# Mutating an antibody Fv against a NADAR family protein

The target, a NADAR family protein from Tsukamurella spumae: MRVIDSFRGEHFFLSNFYPVGIRFRGNIFPSAEHAFMSAKTADERRIEAIRTAATPADAQRIGRSVPLVPDWDRIRFDVMAEVITAKFD

The starting antibody Fv: VH: QVQLQESGAEVMKPGASVKISCKATGYTINRYGMEWMKQRPGGGLEYIGEIYPLLDVVYYNEKFKGKATFTADTSSNTAYMQLSSLTSEDSAVYYCARRYYADDYWGQGTTLTVSS VL: DIELTQSPATLSVTPGDSVSLSCRASQSISNSLHWYQQKSHEPPRLLIKYANQLQSGIPSRFSGSGSGTDFTLSINSVETEDFGMYFCGQGSSMPITFGGGTKLEIK

Predicted structure:
């Protein structure tokens, strides 16, 4: 069990880069990383840019600069759990 | 019909430890984070921390590090909080809660009384 | 930690009155302010999330407003079932923190 001191850290789950279609919140994303990064923002243009990014690394790069949804620091692990659950459904 | 059922009230002596359980029905605790809250008589809520069983991650509010320890048993669909080195300051109602976006689910609360 | 200050501590009213409850944050929390109701011997119940988003199943007489540091919960035409404690909570910065509460009681 990993104890965390802050919610500001980098992504903990490299398997998010695996190329697999993820149905998440009504969209299909090319990887779990694309899906996770899209949840960081409510900005539709940024979400579409992330969804269409060529690689998970590109999705992550875009995701680091998006305007964050409220409570991101609180909810990001819940979002990650949702994405992982959608990956294996 | 998500439900969180906490263990019954506890009366403990100073210096002891107690383990409060939170059994979930209507969903698998592996799929959501579980938060723990403290509420003293006549007081507001204090956030103790949370556990994410699927992610194998815990977060403790700095105020409760060394006091509270979270575990989960996915086979029994039950989360646990252990409180150690009890003092009268630990006398409170303790809630488990599943909070995720739009839906809040709370246990009924576990009353802990620490007295000599 | 972000401190949330609720006022008044107690608000005595007659059913049918309209009331406003205040929550002030020690620093800007944007719209990341949530309102809870707690009746005697019950767990808290989420009423409003993100300052003004009314939760499903909560009567429309409840509404919320504010952004940044000053937030208000409003109840139009208080009903007898509304008496109890009201807490604000924030999730903008960890750890999550709550206000001390406002007790809404019958005059």
């Amino acid at each position: 069990m990993r104890v965390i001191d802050s919610f500001r850290g980098e992504h903990f789950f490299l398997s998010n880069f695996y190329p697999v279609g993820i149905r998440f919140r009504g969209n299909i994303f090319p990887s779990a990383e694309h899906a996770f990064m899209s949840a960081k923002t409510a900005d539709e243009r940024r979400i579409e840019a992330i969804r269409t990014a060529a690689t998970p690394a590109d999705a992550q790069r875009i995701g680091r600069s998006v305007p964050l949804v409220p409570d991101w620091d609180r909810i990001r692990f819940d979002v990650m759990a949702e994405v992982i659950t959608a990956k294996f459904d | 019909q998500v439900q969180l059922q906490e263990s019954g009230a506890e009366v403990m002596k100073p210096g002891a430890s107690v383990k409060i359980s939170c059994k979930a029905t209507g969903y698998t605790i592996n799929r959501y984070g579980m938060e723990w809250m403290k509420q003293r008589p006549g007081g507001g809520l204090e956030y103790i921390g949370e556990i994410y069983p699927l992610l194998d991650v815990v977060y403790y509010n700095e105020k409760f590090k060394g006091k509270a320890t979270f575990t989960a048993d996915t086979s029994s669909n039950t989360a646990y909080m252990q409180l150690s080195s009890l003092t009268s300051e630990d006398s409170a109602v303790y809630y488990c809660a599943r909070r995720y976006y739009a839906d809040d689910y709370w246990g009924q609360g576990t009353t802990l009384t620490v007295s000599s | 930690d972000i401190e949330l200050t609720q006022s008044p501590a107690t608000l005595s009213v007659t059913p049918g009155d309209s009331v406003s409850l205040s929550c002030r944050a020690s620093q800007s929390i944007s719209n990341s302010l949530h309102w809870y109701q707690q009746k005697s011997h019950e767990p808290p119940r989420l009423l409003i999330k993100y300052a003004n988003q009314l939760q499903s199943g909560i009567p429309s007489r409840f509404s919320g407003s504010g952004s940044g540091t000053d937030f208000t919960l409003s109840i139009n035409s208080v009903e007898t079932e509304d008496f109890g404690m009201y807490f604000c909570g924030q999730g903008s910065s960890m750890p999550i923190t709550f206000g001390g509460g406002t007790k809404l009681e019958i005059k």

Binder residues are marked HC (heavy chain) or LC (light chain) and numbered sequentially along each chain; unmarked residues are the target's. Structures and binding outcomes alike were predicted by modelling, not measured.

Initially, HC CDR-H2 lay along the target's N-terminal residues M1 to I4 and against a hydrophobic helical face formed by F77, M80, A81 and I84. CDR-H3 sat near R74 and D78, while the LC met the loop at P70 and D71. Each step was compared with the parent, the best design up to then.

## Step 1: LC S32->F + LC G91->F

Predicted binding was greatly reduced. LC S32 had hydrogen-bonded to D71, and LC G91 had grazed D71 and R74. The variant could not be placed reliably, perhaps because the bulky rings crowded this polar loop.

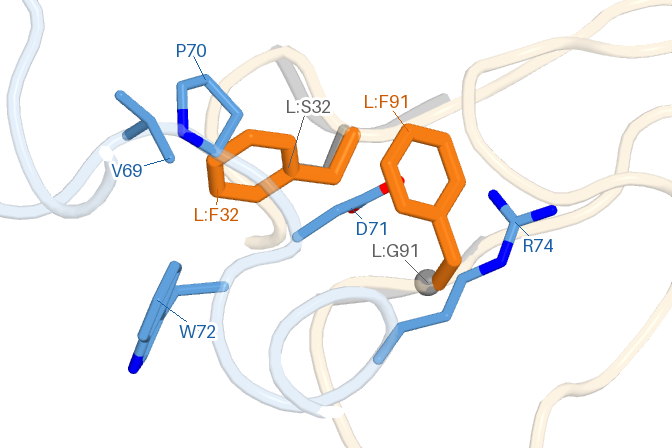
LC S32->F + LC G91->F on the parent's pose near target D71 and R74, with old side chains gray, new ones orange and target residues blue. The close-ups each come from a single predicted structure, whose polar contacts are dashed; the discussion ignores those that don't recur across predictions.

## Step 2: HC R99->K

Computed binding went up sharply, and this variant became the parent. The CDR-H3 arginine had sat close to the like-charged R74. Lysine remained near that charge but packed against R74 and D78, hydrogen-bonded to the R74 backbone and formed a salt bridge with D78. Its compact charged tip probably fitted this spot better than a broad guanidinium group.

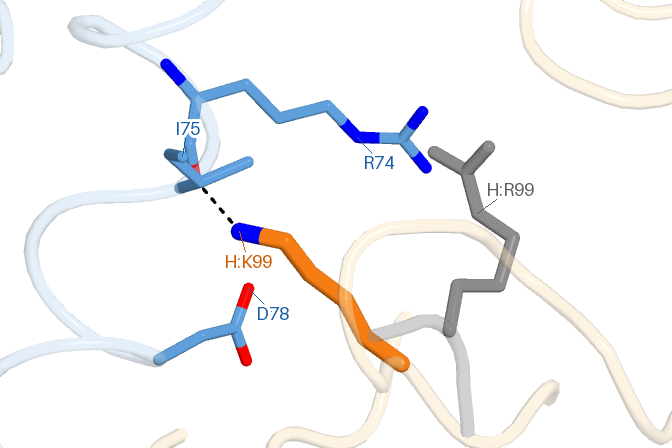
HC R99->K beside target R74, I75 and D78.

## Step 3: HC L55->K + LC S32->D

The modelled interface deteriorated badly, leaving no dependable pose. HC L55 had rested against F77 and M80, and LC S32 lay at the edge of P70 and D71. A charge on the hydrophobic patch, or an acid beside D71, could each have been costly.

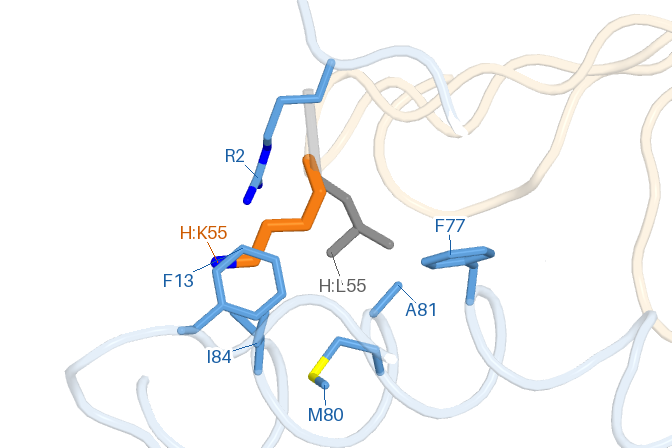
HC L55->K on the parent's pose near target F77, M80, A81 and I84.

## Step 4: HC Y101->D

This variant scored far below the parent. The CDR-H3 tyrosine had hydrogen-bonded to R25 and E82 and lain against I75, D78 and V79. With aspartate the pose was too uncertain to read, so the cause remained unclear.

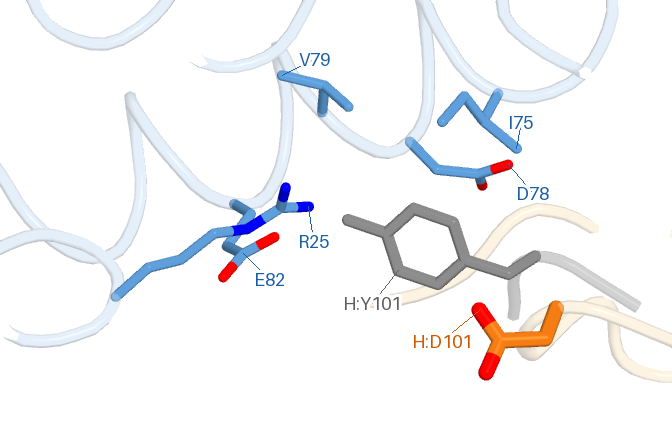
HC Y101->D near target R25, I75, D78, V79 and E82.

## Step 5: LC Y50->W

The modelled interaction got weaker. In CDR-L2, tyrosine had both packed against D71 and hydrogen-bonded to it. Tryptophan kept only the packing, suggesting that the hydroxyl mattered more than extra ring surface.

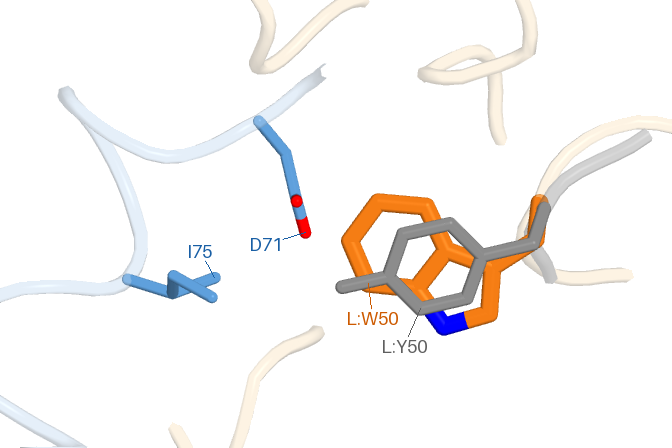
LC Y50->W beside target D71 and I75.

## Step 6: HC Y101->D + HC D104->Y

Predicted binding was improved, and both mutations were carried forward. HC D101 gave up the tyrosine's contacts for a backbone hydrogen bond to R74. HC K99 lost its close like-charge approach to R74, and LC S32 and LC H34 gained hydrogen bonds to D71.

Set against step 4, adding HC D104->Y reversed the outcome, although neither residue at that position touched the target steadily. The effect was presumably indirect, perhaps reshaping CDR-H3 or offsetting its added negative charge.

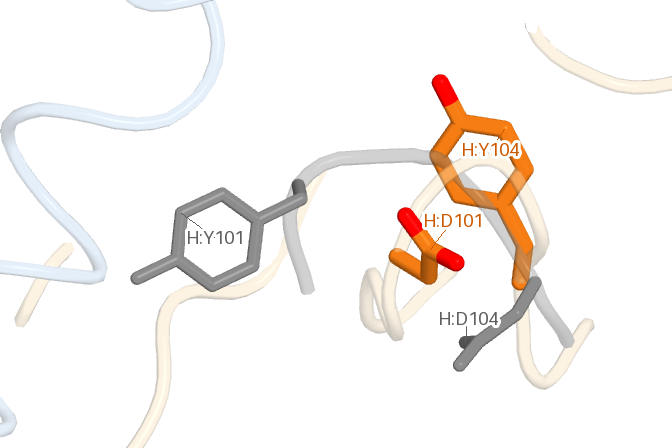
HC Y101->D + HC D104->Y, with the old binder laid onto the new pose and no target residue close enough to draw.

## Step 7: HC L55->I + LC Y50->M

Computed binding fell steeply. Isoleucine kept F77, M80 and A81 but lost leucine's contact with I84. Methionine still lay against P70 and D71, though without a ring or hydroxyl. HC D56 also lost its backbone pairing with R2. Either substitution may have loosened the fit.

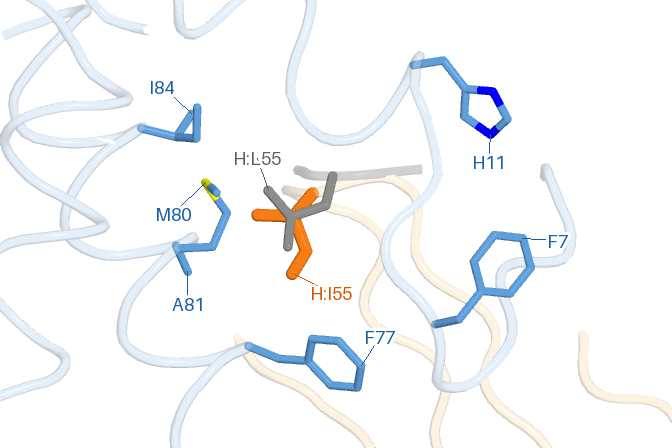
HC L55->I among target F77, M80, A81 and I84.

## Step 8: HC E50->R + HC L55->P

The pair scored far below the parent and gave no trustworthy pose. HC E50 had made no steady target contact, whereas HC L55 had spanned the hydrophobic face. Proline may have distorted CDR-H2, though the charge reversal could also have contributed.

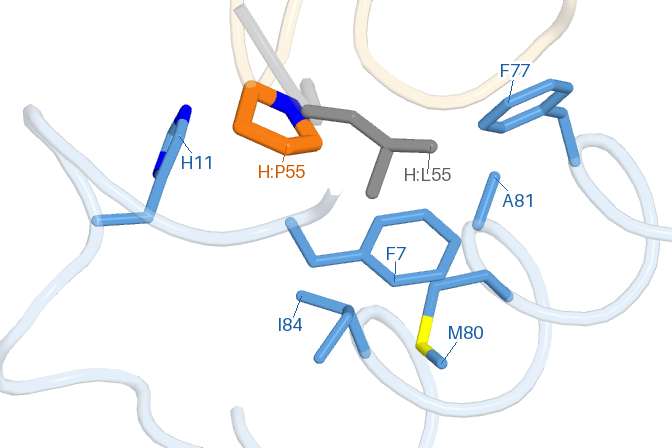
HC L55->P on the parent's pose near target F77, M80, A81 and I84.

## Step 9: HC D56->S + LC I96->F

The modelled interaction became much weaker. HC D56 had packed against M1 and paired with the R2 backbone; serine only brushed that segment, and HC V58 lost its own R2 pairing. LC F96 added D73 to isoleucine's R74 contact, but LC M94 lost its packing against both. Either region could have caused the drop.

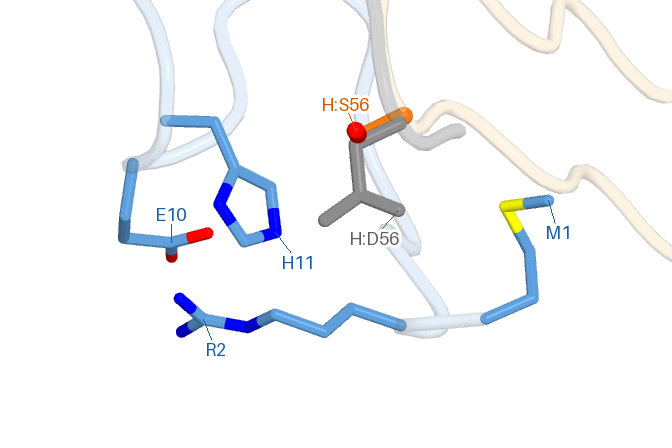
HC D56->S near target M1 and R2.

## Step 10: HC T28->S + HC Y59->P

The modelled interface improved, making this the new parent. HC position 28 had no steady target contact before or after. Proline at HC 59 packed against F77, where tyrosine had held no lasting contact, although the backbone pairing of HC D56 with R2 was lost. Added hydrophobic packing was a plausible explanation, but neither mutation was tested alone.

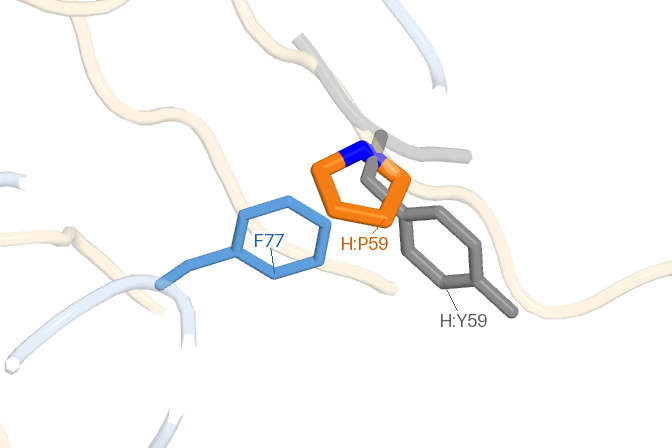
HC Y59->P beside target F77.

## Step 11: HC Y52->S + HC L55->D

Predicted binding dropped heavily, and no convincing pose emerged. HC Y52 had covered F77 and D78 and hydrogen-bonded to D78. Removing its ring while putting an acid in place of HC L55 probably stripped CDR-H2 of much of its hydrophobic grip.

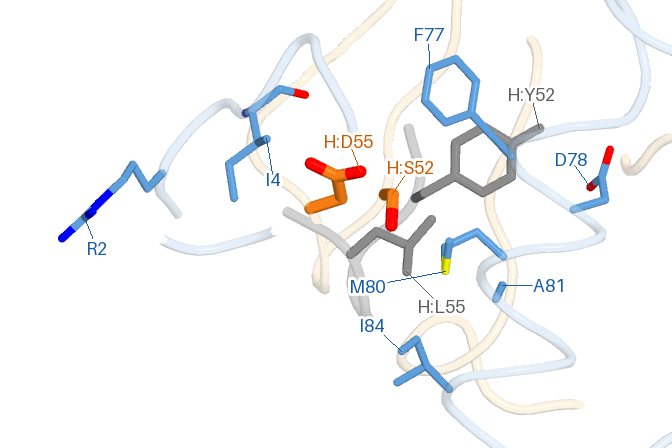
HC Y52->S + HC L55->D on the parent's pose near target F77, D78, M80 and I84.

## Step 12: HC R31->Q + LC H34->K

Computed binding went down a long way. In CDR-H1, glutamine lost arginine's salt bridge with D89 and only skimmed A81. LC K34 traded histidine's hydrogen bond to D71 for a position near the positive R74, where repulsion may have added to the loss.

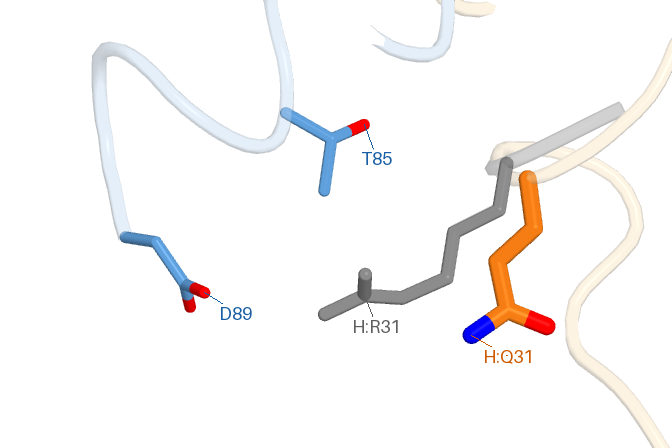
HC R31->Q near target T85 and D89.

## Step 13: HC G33->S

The variant scored below the parent. Serine gained a hydrogen bond to D78, which glycine had scarcely touched. However, HC L55 lost I84, HC V57 lost I4, and LC Y50 lost its hydrogen bond to R74. Even a small side chain here seemed to disturb the wider fit.

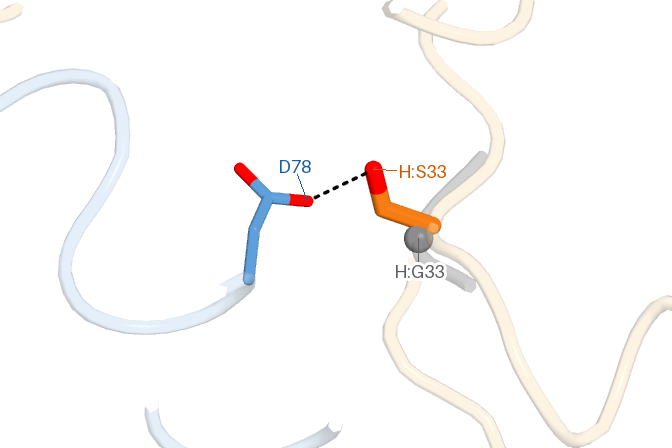
HC G33->S beside target D78.

## Step 14: HC R31->K

Predicted binding was essentially unchanged, and the parent was kept. Lysine lay against T85 instead of forming a salt bridge with D89. That bridge therefore appeared dispensable, at least while a long, positive side chain remained.

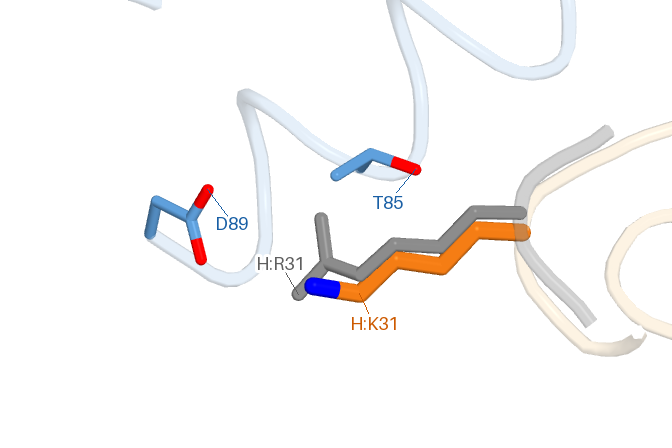
HC R31->K near target T85 and D89.

## Step 15: HC V57->I + HC K99->F

The modelled interface deteriorated. HC I57 retained F77 but lost I4. HC F99 packed against R74 and I75, giving up lysine's backbone hydrogen bond to R74 and salt bridge with D78. New salt bridges from HC E35 and HC E50 to R74 apparently did not compensate.

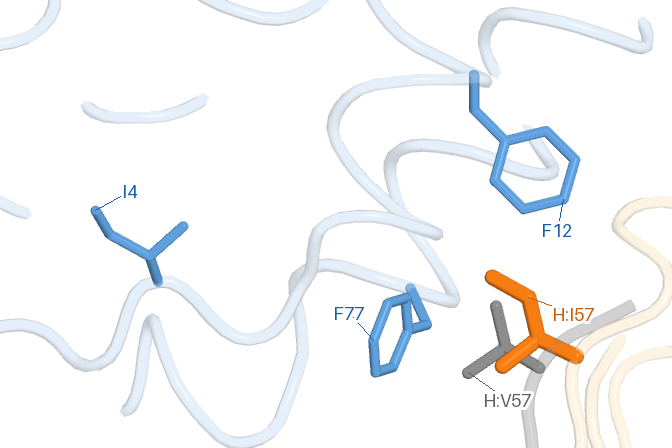
HC V57->I near target I4, F12 and F77.

## Step 16: HC R31->T + LC S92->V

Modelled binding was much reduced, and the complex could not be positioned with confidence. HC R31 had paired with D89, while LC S92 had lightly touched D71 and D73. Losing the positive charge or placing a hydrophobic group beside those acids might have been responsible.

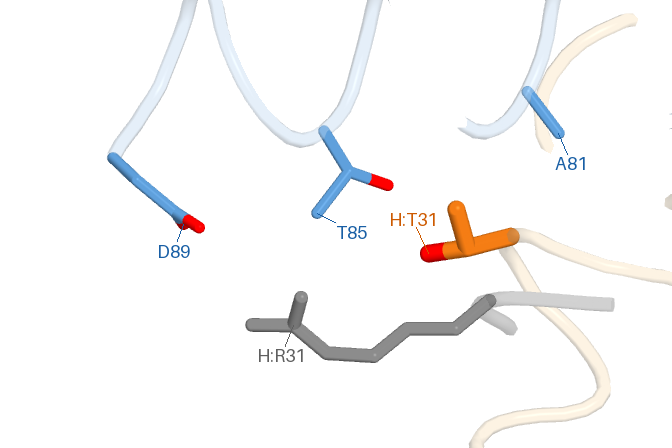
HC R31->T on the parent's pose near target A81, T85 and D89.

## Step 17: HC Y52->V + LC S32->Y

The modelled interaction weakened greatly, and the pose shifted. HC V52 barely reached F77 and A81, losing tyrosine's hold on D78. LC Y32 leaned against P70 instead of hydrogen-bonding to D71. Losses at HC R31, HC V57 and HC K99 suggested that the disruption spread well beyond the mutated sites.

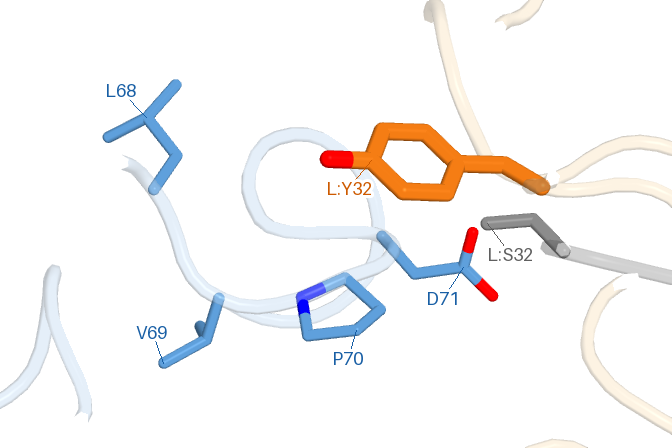
LC S32->Y beside target P70 and D71.

## Step 18: LC S32->T + LC G91->P

Computed binding went down. Threonine lost serine's hydrogen bond to D71 and merely brushed P70. Proline packed against R74, which glycine had only grazed, but the HC lost hydrogen bonding from HC Y52 to D78 and its salt bridge with D89. As in step 1, enlarging these small residues may have crowded the site.

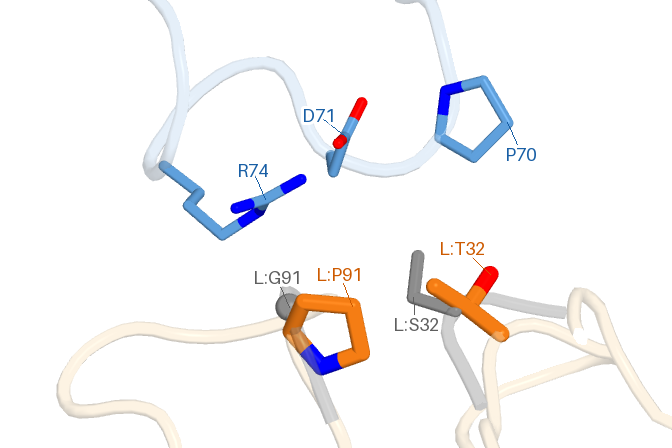
LC S32->T + LC G91->P near target P70, D71 and R74.

## The final design

The best design came from step 10 and carried HC T28->S + HC Y59->P + HC R99->K + HC Y101->D + HC D104->Y, with the LC unchanged. Its predicted binding was far stronger than the starting design's, with a confidently modelled interface.

Its sequence: VH: QVQLQESGAEVMKPGASVKISCKATGYSINRYGMEWMKQRPGGGLEYIGEIYPLLDVVPYNEKFKGKATFTADTSSNTAYMQLSSLTSEDSAVYYCARKYDADYYWGQGTTLTVSS VL: DIELTQSPATLSVTPGDSVSLSCRASQSISNSLHWYQQKSHEPPRLLIKYANQLQSGIPSRFSGSGSGTDFTLSINSVETEDFGMYFCGQGSSMPITFGGGTKLEIK

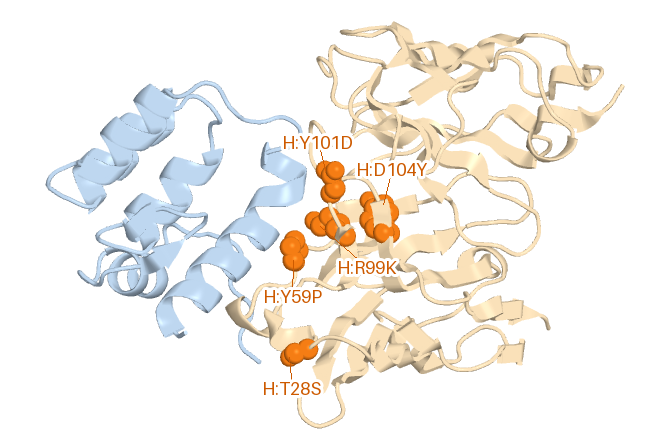
The final complex, with the target pale blue, the binder pale orange and side chains differing from the start as orange spheres.

## What this target wants from a binder

The predictions favored hydrophobic CDR-H2 side chains on the helical face: an aromatic ring at HC 52, leucines at HC 54 and 55, and HC V57 and HC P59 against F77. HC D56 and HC V58 held the target's N-terminal segment.

Around R74 and D78, they favored lysine at HC 99, the clearest single gain, and accepted HC D101 when accompanied by HC Y104. At D71 they favored polar partners: a small LC S32, a hydrogen-bonding LC H34, and tyrosine at LC 50, which also reached R74. HC 31 took arginine or lysine about equally well.

They disfavored charge or proline at HC 55, shrinking HC Y52, lysine at LC 34, and enlarging LC S32, LC G91 or HC G33. Except for HC G33, these warnings came from paired mutations, so individual blame remained uncertain.